Mutating a minibinder against a PadR domain

The starting design is a 73-residue helical minibinder that sits against its target, a PadR N-terminal domain-containing transcription regulator, mainly through its second and third helices.

Target sequence: MSGLTEKLRRVYVPMTETGFYILFCLQKERHGYSITQKVKDLTEGQLSISPGTMYGTLAKMEKDGLIAFVREEEKRKLYSITELGRQILELEIQRIERLYRNSKEEV

Starting design: MKKLTKKQAKKVVKYYYDKYVEKYSELEQFVSDQFKPALEAVGELYGIDTLDEAANDTLYDAFESIWDNGGKN

The binder's second helix meets the target's Tyr55, Ala59 and Glu62 and the strands and loop from Glu72 to Lys77. Its third helix lies along the target's Ser50 to Tyr55. All structures and binding effects here are computed predictions, not experimental findings. Each candidate is built on and compared with the template, the best design so far.

In which direction does Y60F push predicted binding? Downward. The binder's Tyr60, in the third helix, rests against the target's Pro51, Gly52 and Tyr55. Phenylalanine keeps the first two but loses Tyr55, so the hydroxyl may help the ring span this patch.

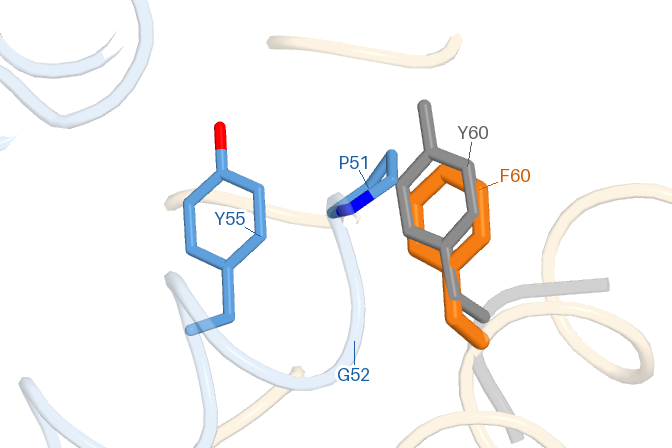
Y60F beside the target's Pro51, Gly52 and Tyr55, with the old side chain gray, the new one orange and target residues blue. In every panel, a dashed line is a polar contact in that particular model; only those that persist from model to model count as bonds in the text.

Compared with the template, does S25T improve predicted binding? Yes, it does. Neither serine nor threonine at this binder loop position keeps steady contact with the target, so the contacts do not explain the gain. S25T joins the template.

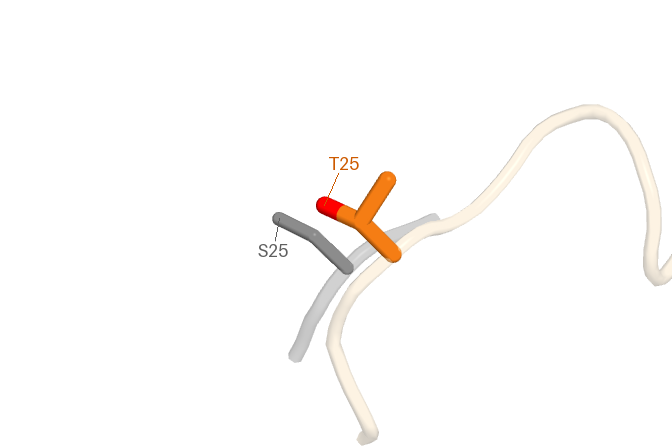
S25T, with no target residue near enough to draw.

Is the E28D variant predicted to be a stronger binder? No, about equivalent. The binder's Glu28, in the second helix, touches the target's Tyr33 and forms a salt bridge with its Arg76. The shorter aspartate gives up Tyr33 but keeps the bridge, which may be what matters. The template stays.

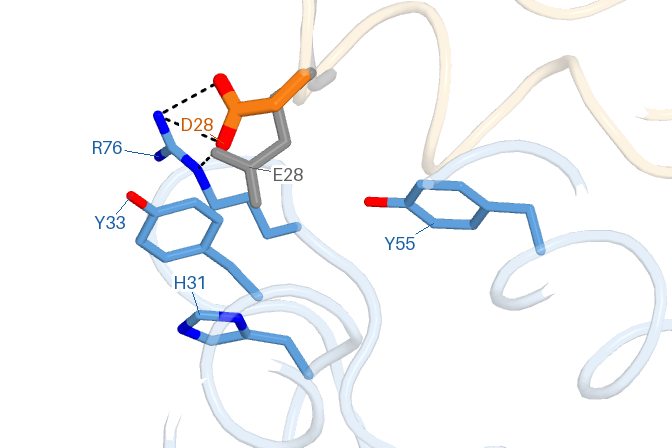
E28D with the target's Tyr33, Tyr55 and Arg76.

Suppose F35L/L51A were present. Would the design be a poorer binder? Yes, a far poorer one in the prediction. In the template, second-helix Phe35 leans on the target's Tyr55, and loop residue Leu51 on its Lys60. With both side chains smaller, the binder cannot be placed reliably, and neither mutation can be singled out.

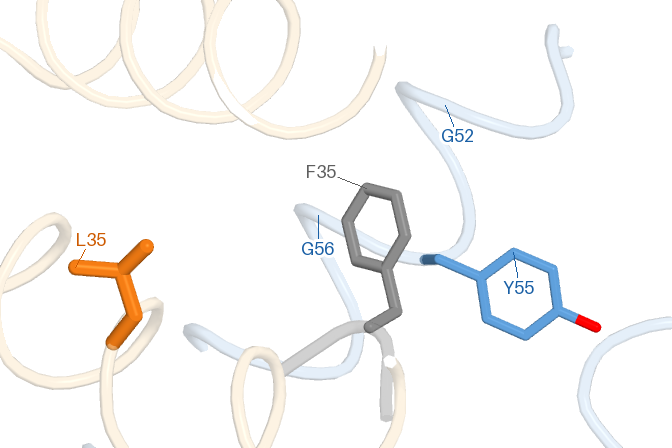
F35L overlaid on the earlier pose, near the target's Gly52, Tyr55 and Gly56.

Is predicted binding gained or reduced with E28F? Greatly reduced. A bulky, uncharged ring cannot replace the salt bridge from the binder's Glu28 to the target's Arg76, and it may crowd the site too. No dependable binding arrangement emerges.

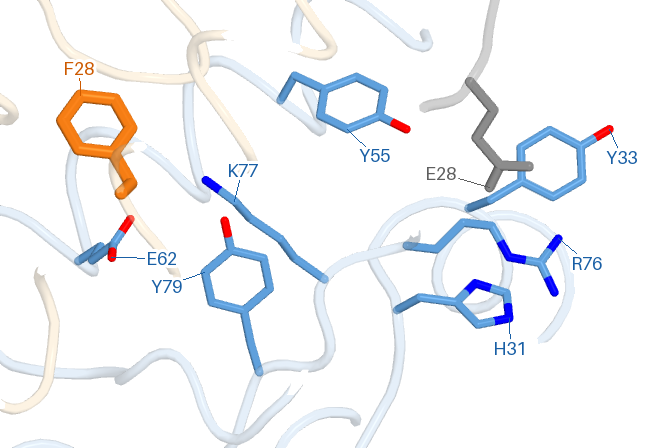
E28F overlaid on the earlier pose, among target residues including Tyr33, Tyr55 and Arg76.

Is K23L worth pursuing for binding? No, it is predicted to bind far worse. The binder's Lys23, in the first helix, only grazes the target's Lys75 in this template, yet with leucine the binder's placement becomes uncertain. So faint a contact does not explain the drop.

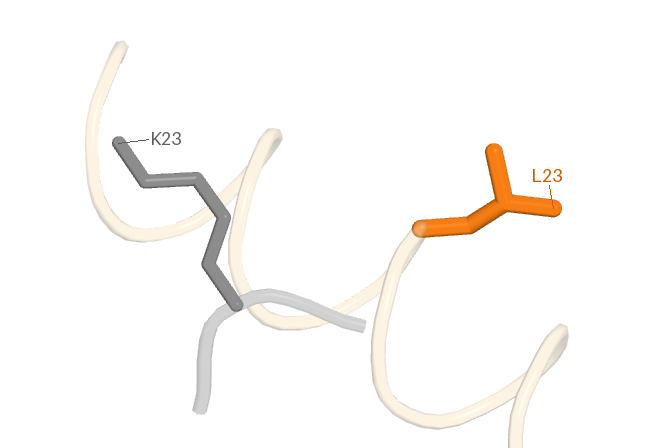
K23L overlaid on the earlier pose, with no target residue near enough to draw.

Which way does F35L/Y60W push predicted binding? Sharply downward. The pair shrinks one binder side chain that touches the target's Tyr55 and enlarges another, and the model finds no convincing fit. F35L is common to both double mutants so far, which makes it suspect, but it is not tested alone.

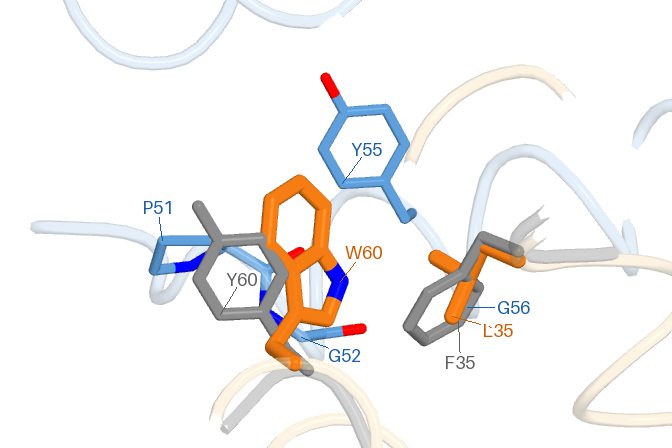
F35L/Y60W overlaid on the earlier pose, by the target's Pro51, Gly52, Tyr55 and Gly56.

Does E28Q/K36R improve on the template? No, predicted binding declines. The binder's neutral Gln28 hydrogen-bonds to the target's Tyr55 but no longer touches Tyr33 or pairs with Arg76. In the second helix, Arg36 keeps the lysine's contact with the target's Ala59 and its salt bridge to Glu62, and adds Lys63. The lost acid is a plausible cause, though the two effects are not separated.

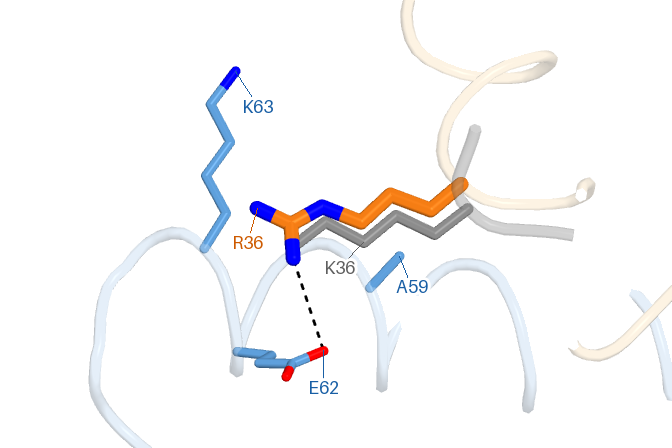
K36R with the target's Ala59, Glu62 and Lys63.

Is the E28D/K36A variant a stronger binder than the template? Yes, it is predicted to be stronger. The binder's Asp28 keeps the bridge to the target's Arg76, while Ala36 gives up the one to Glu62 and only brushes Ala59. Since E28D alone makes little difference on the same template, the gain probably comes from K36A or the combination. Lost contacts do not explain it, though alanine does favor helices. Both mutations are carried forward.

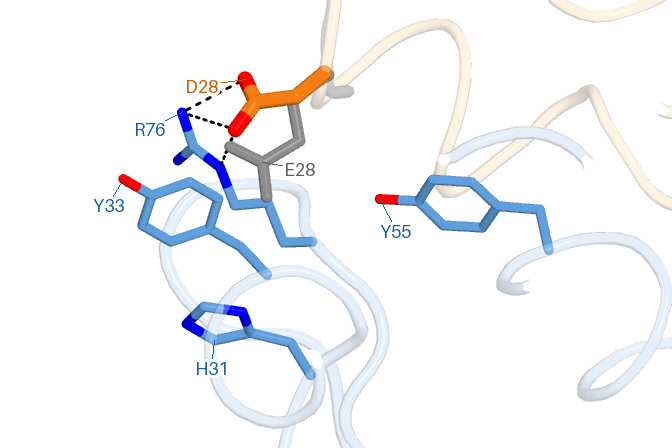
E28D with the target's Tyr33, Tyr55 and Arg76.

Suppose D28G were present. Would binding suffer? Yes, it is expected to weaken. Glycine removes the binder's salt bridge to the target's Arg76, and the neighboring Gln29 loses touch with that arginine too. This supports a role for the acid, although glycine may also loosen the helix.

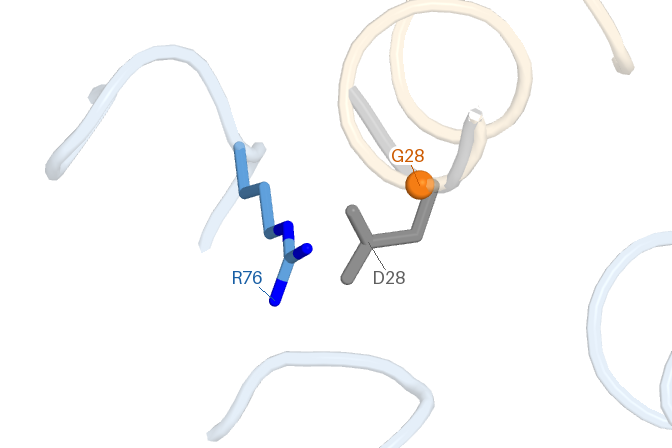
D28G beside the target's Arg76.

Is binding gained or reduced with E40Q? Neither; the prediction is about unchanged. The binder's Glu40, in the second helix, only just reaches the target's Lys63, and glutamine makes no lasting contact. The charge seems to matter little in this template, which keeps Glu40.

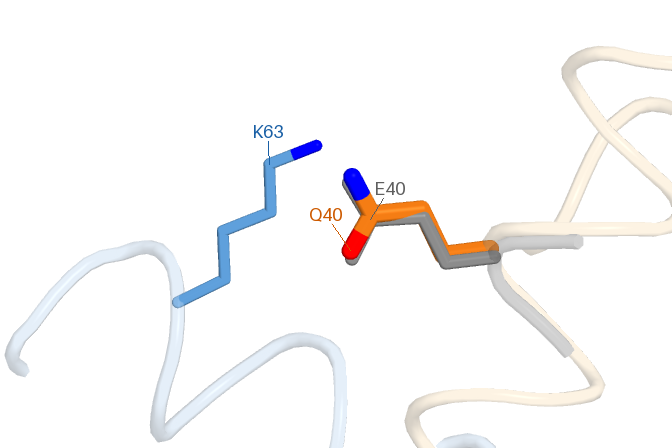
E40Q near the target's Lys63.

Is L51N worth pursuing? Yes, it is predicted to bind better. Like leucine, asparagine in this binder loop lies against the target's Lys60, and a polar amide may suit that charged neighbor better. The binder's Tyr60 also regains a contact with the target's Tyr55 that it lost with E28D/K36A. L51N enters the template.

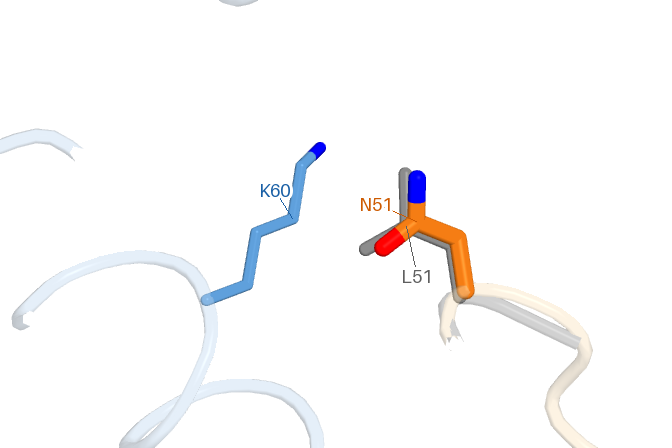
L51N beside the target's Lys60.

In which direction does D33H push predicted binding? Upward. The binder's Asp33, in the second helix, puts a negative charge close to the target's Glu72. Histidine instead nestles against Glu72 and Lys77 and hydrogen-bonds to the backbone of Lys75, so a likely repulsion gives way to useful contacts. D33H is kept.

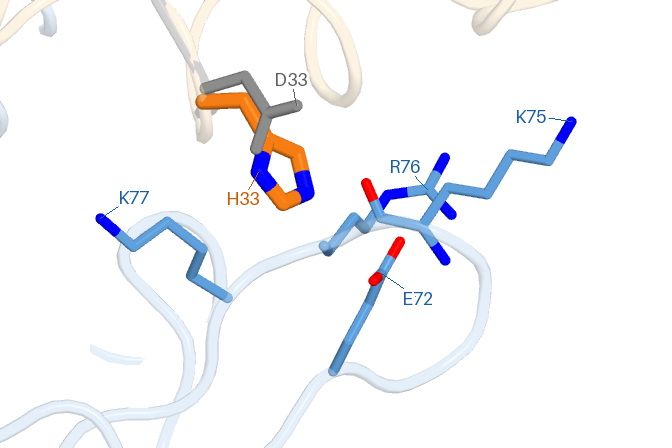
D33H with the target's Glu72, Lys75, Arg76 and Lys77.

Compared with the template, does K23D improve binding? No, predicted binding is on a par. The binder's Lys23 now hydrogen-bonds to the target's Lys75 through its own backbone, and aspartate does the same. With either charge tolerated and leucine costly earlier, the position may simply need to be polar. Lys23 stays.

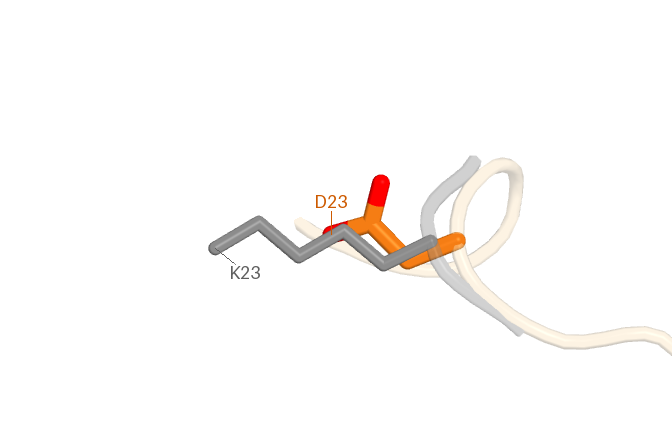
K23D, with no target residue near enough to draw.

Is the F35Q variant a stronger binder? No, it is predicted to be weaker. Glutamine still touches the target's Tyr55, and the binder's Glu26 gains a salt bridge to the target's Arg76. Even so, a flexible polar side chain is probably a poor substitute for an aromatic ring against tyrosine.

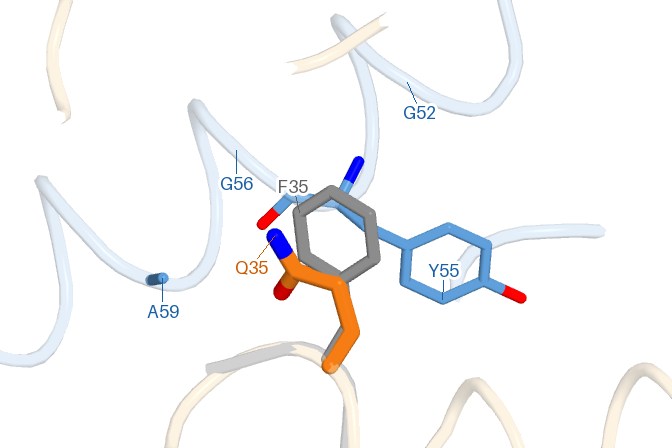
F35Q with the target's Gly52, Tyr55, Gly56 and Ala59.

Suppose Y60I were present. Would the design bind more poorly? Yes, much more poorly in the model. Like phenylalanine earlier, isoleucine keeps the target's Pro51 and Gly52 but misses Tyr55. The larger drop, though on a different template, suggests that a flat ring also matters over this patch.

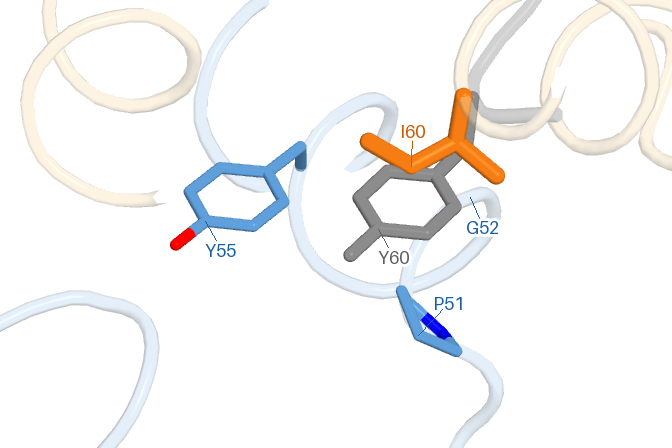
Y60I with the target's Pro51, Gly52 and Tyr55.

Is predicted binding gained or reduced with V31Y? Reduced. Both valine and tyrosine at this second-helix position touch the target's Tyr55, but in the mutant the binder's Tyr60 no longer does. The larger side chain may crowd an already occupied surface.

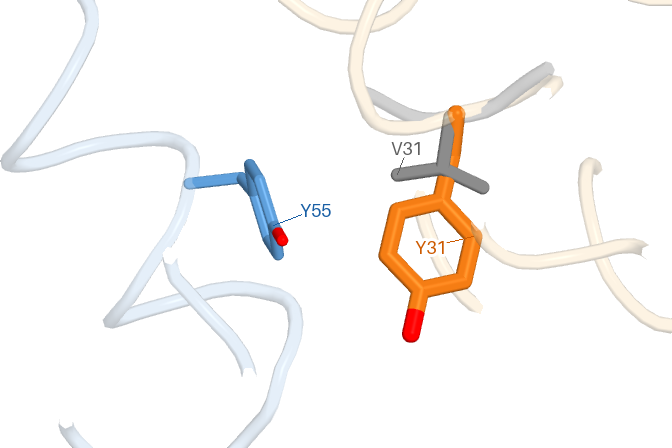
V31Y beside the target's Tyr55.

Is L39K worth pursuing? Not for binding, which is predicted to stay about the same. The binder's Leu39, in the second helix, skims the target's Gly56 and Ala59. Lysine makes fuller contact with both, to no evident benefit, so leucine remains.

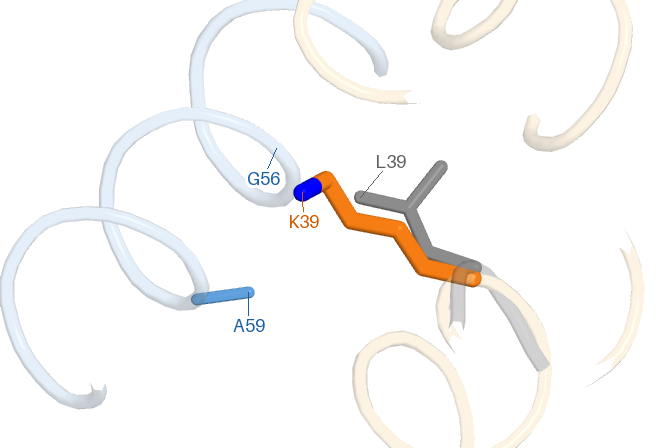
L39K with the target's Gly56 and Ala59.

Which way does D28E push predicted binding? Nowhere; it stays about level. The binder's glutamate keeps the salt bridge to the target's Arg76 and adds a hydrogen bond to Tyr55, while its Glu26 also pairs with Arg76. Once again either acid seems to serve, and Asp28 stays.

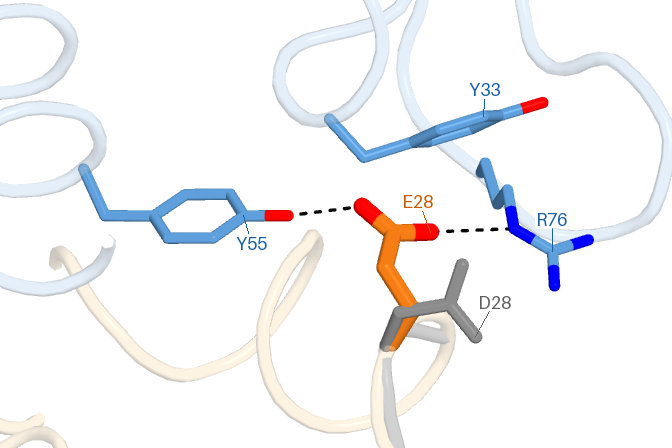
D28E with the target's Tyr33, Tyr55 and Arg76.

The best design carries S25T/E28D/D33H/K36A/L51N. It is predicted to bind far better than the starting design, and its interface is modelled with confidence.

Final design: MKKLTKKQAKKVVKYYYDKYVEKYTELDQFVSHQFAPALEAVGELYGIDTNDEAANDTLYDAFESIWDNGGKN

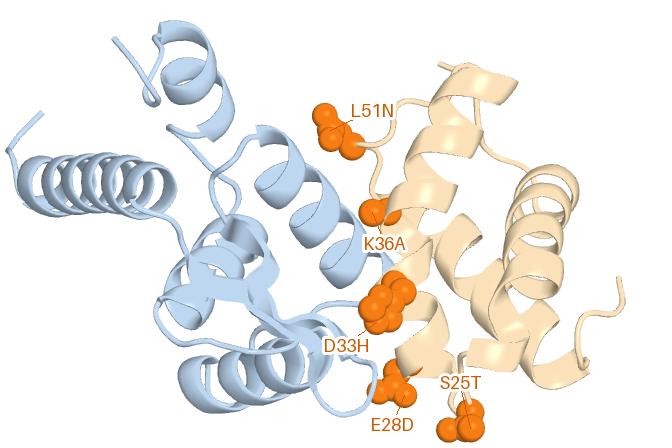
The final complex, with the target pale blue, the binder pale orange and the side chains that differ from the start as orange spheres.

For this target, the predictions favor a binder that surrounds the target's Tyr55 with a compact valine at position 31, phenylalanine at 35 and tyrosine at 60, the last also covering Pro51 and Gly52. Against the target's strands, they favor either acid at binder position 28 to pair with Arg76, and histidine at 33 beside Glu72. The binder's Gln29, Ser32 and Asp57 supply further hydrogen bonds, but their importance is untested. Around the edges, the predictions favor threonine at 25, asparagine at 51 and, alongside Asp28, alanine at 36.

They count against removing the charge at binder position 28, placing an acid at 33, replacing the aromatic side chain at 35 or 60, putting a large ring at 31 and using leucine at 23. Added contacts alone do not guarantee better predicted binding, and the salt bridge to the target's Glu62 appears dispensable.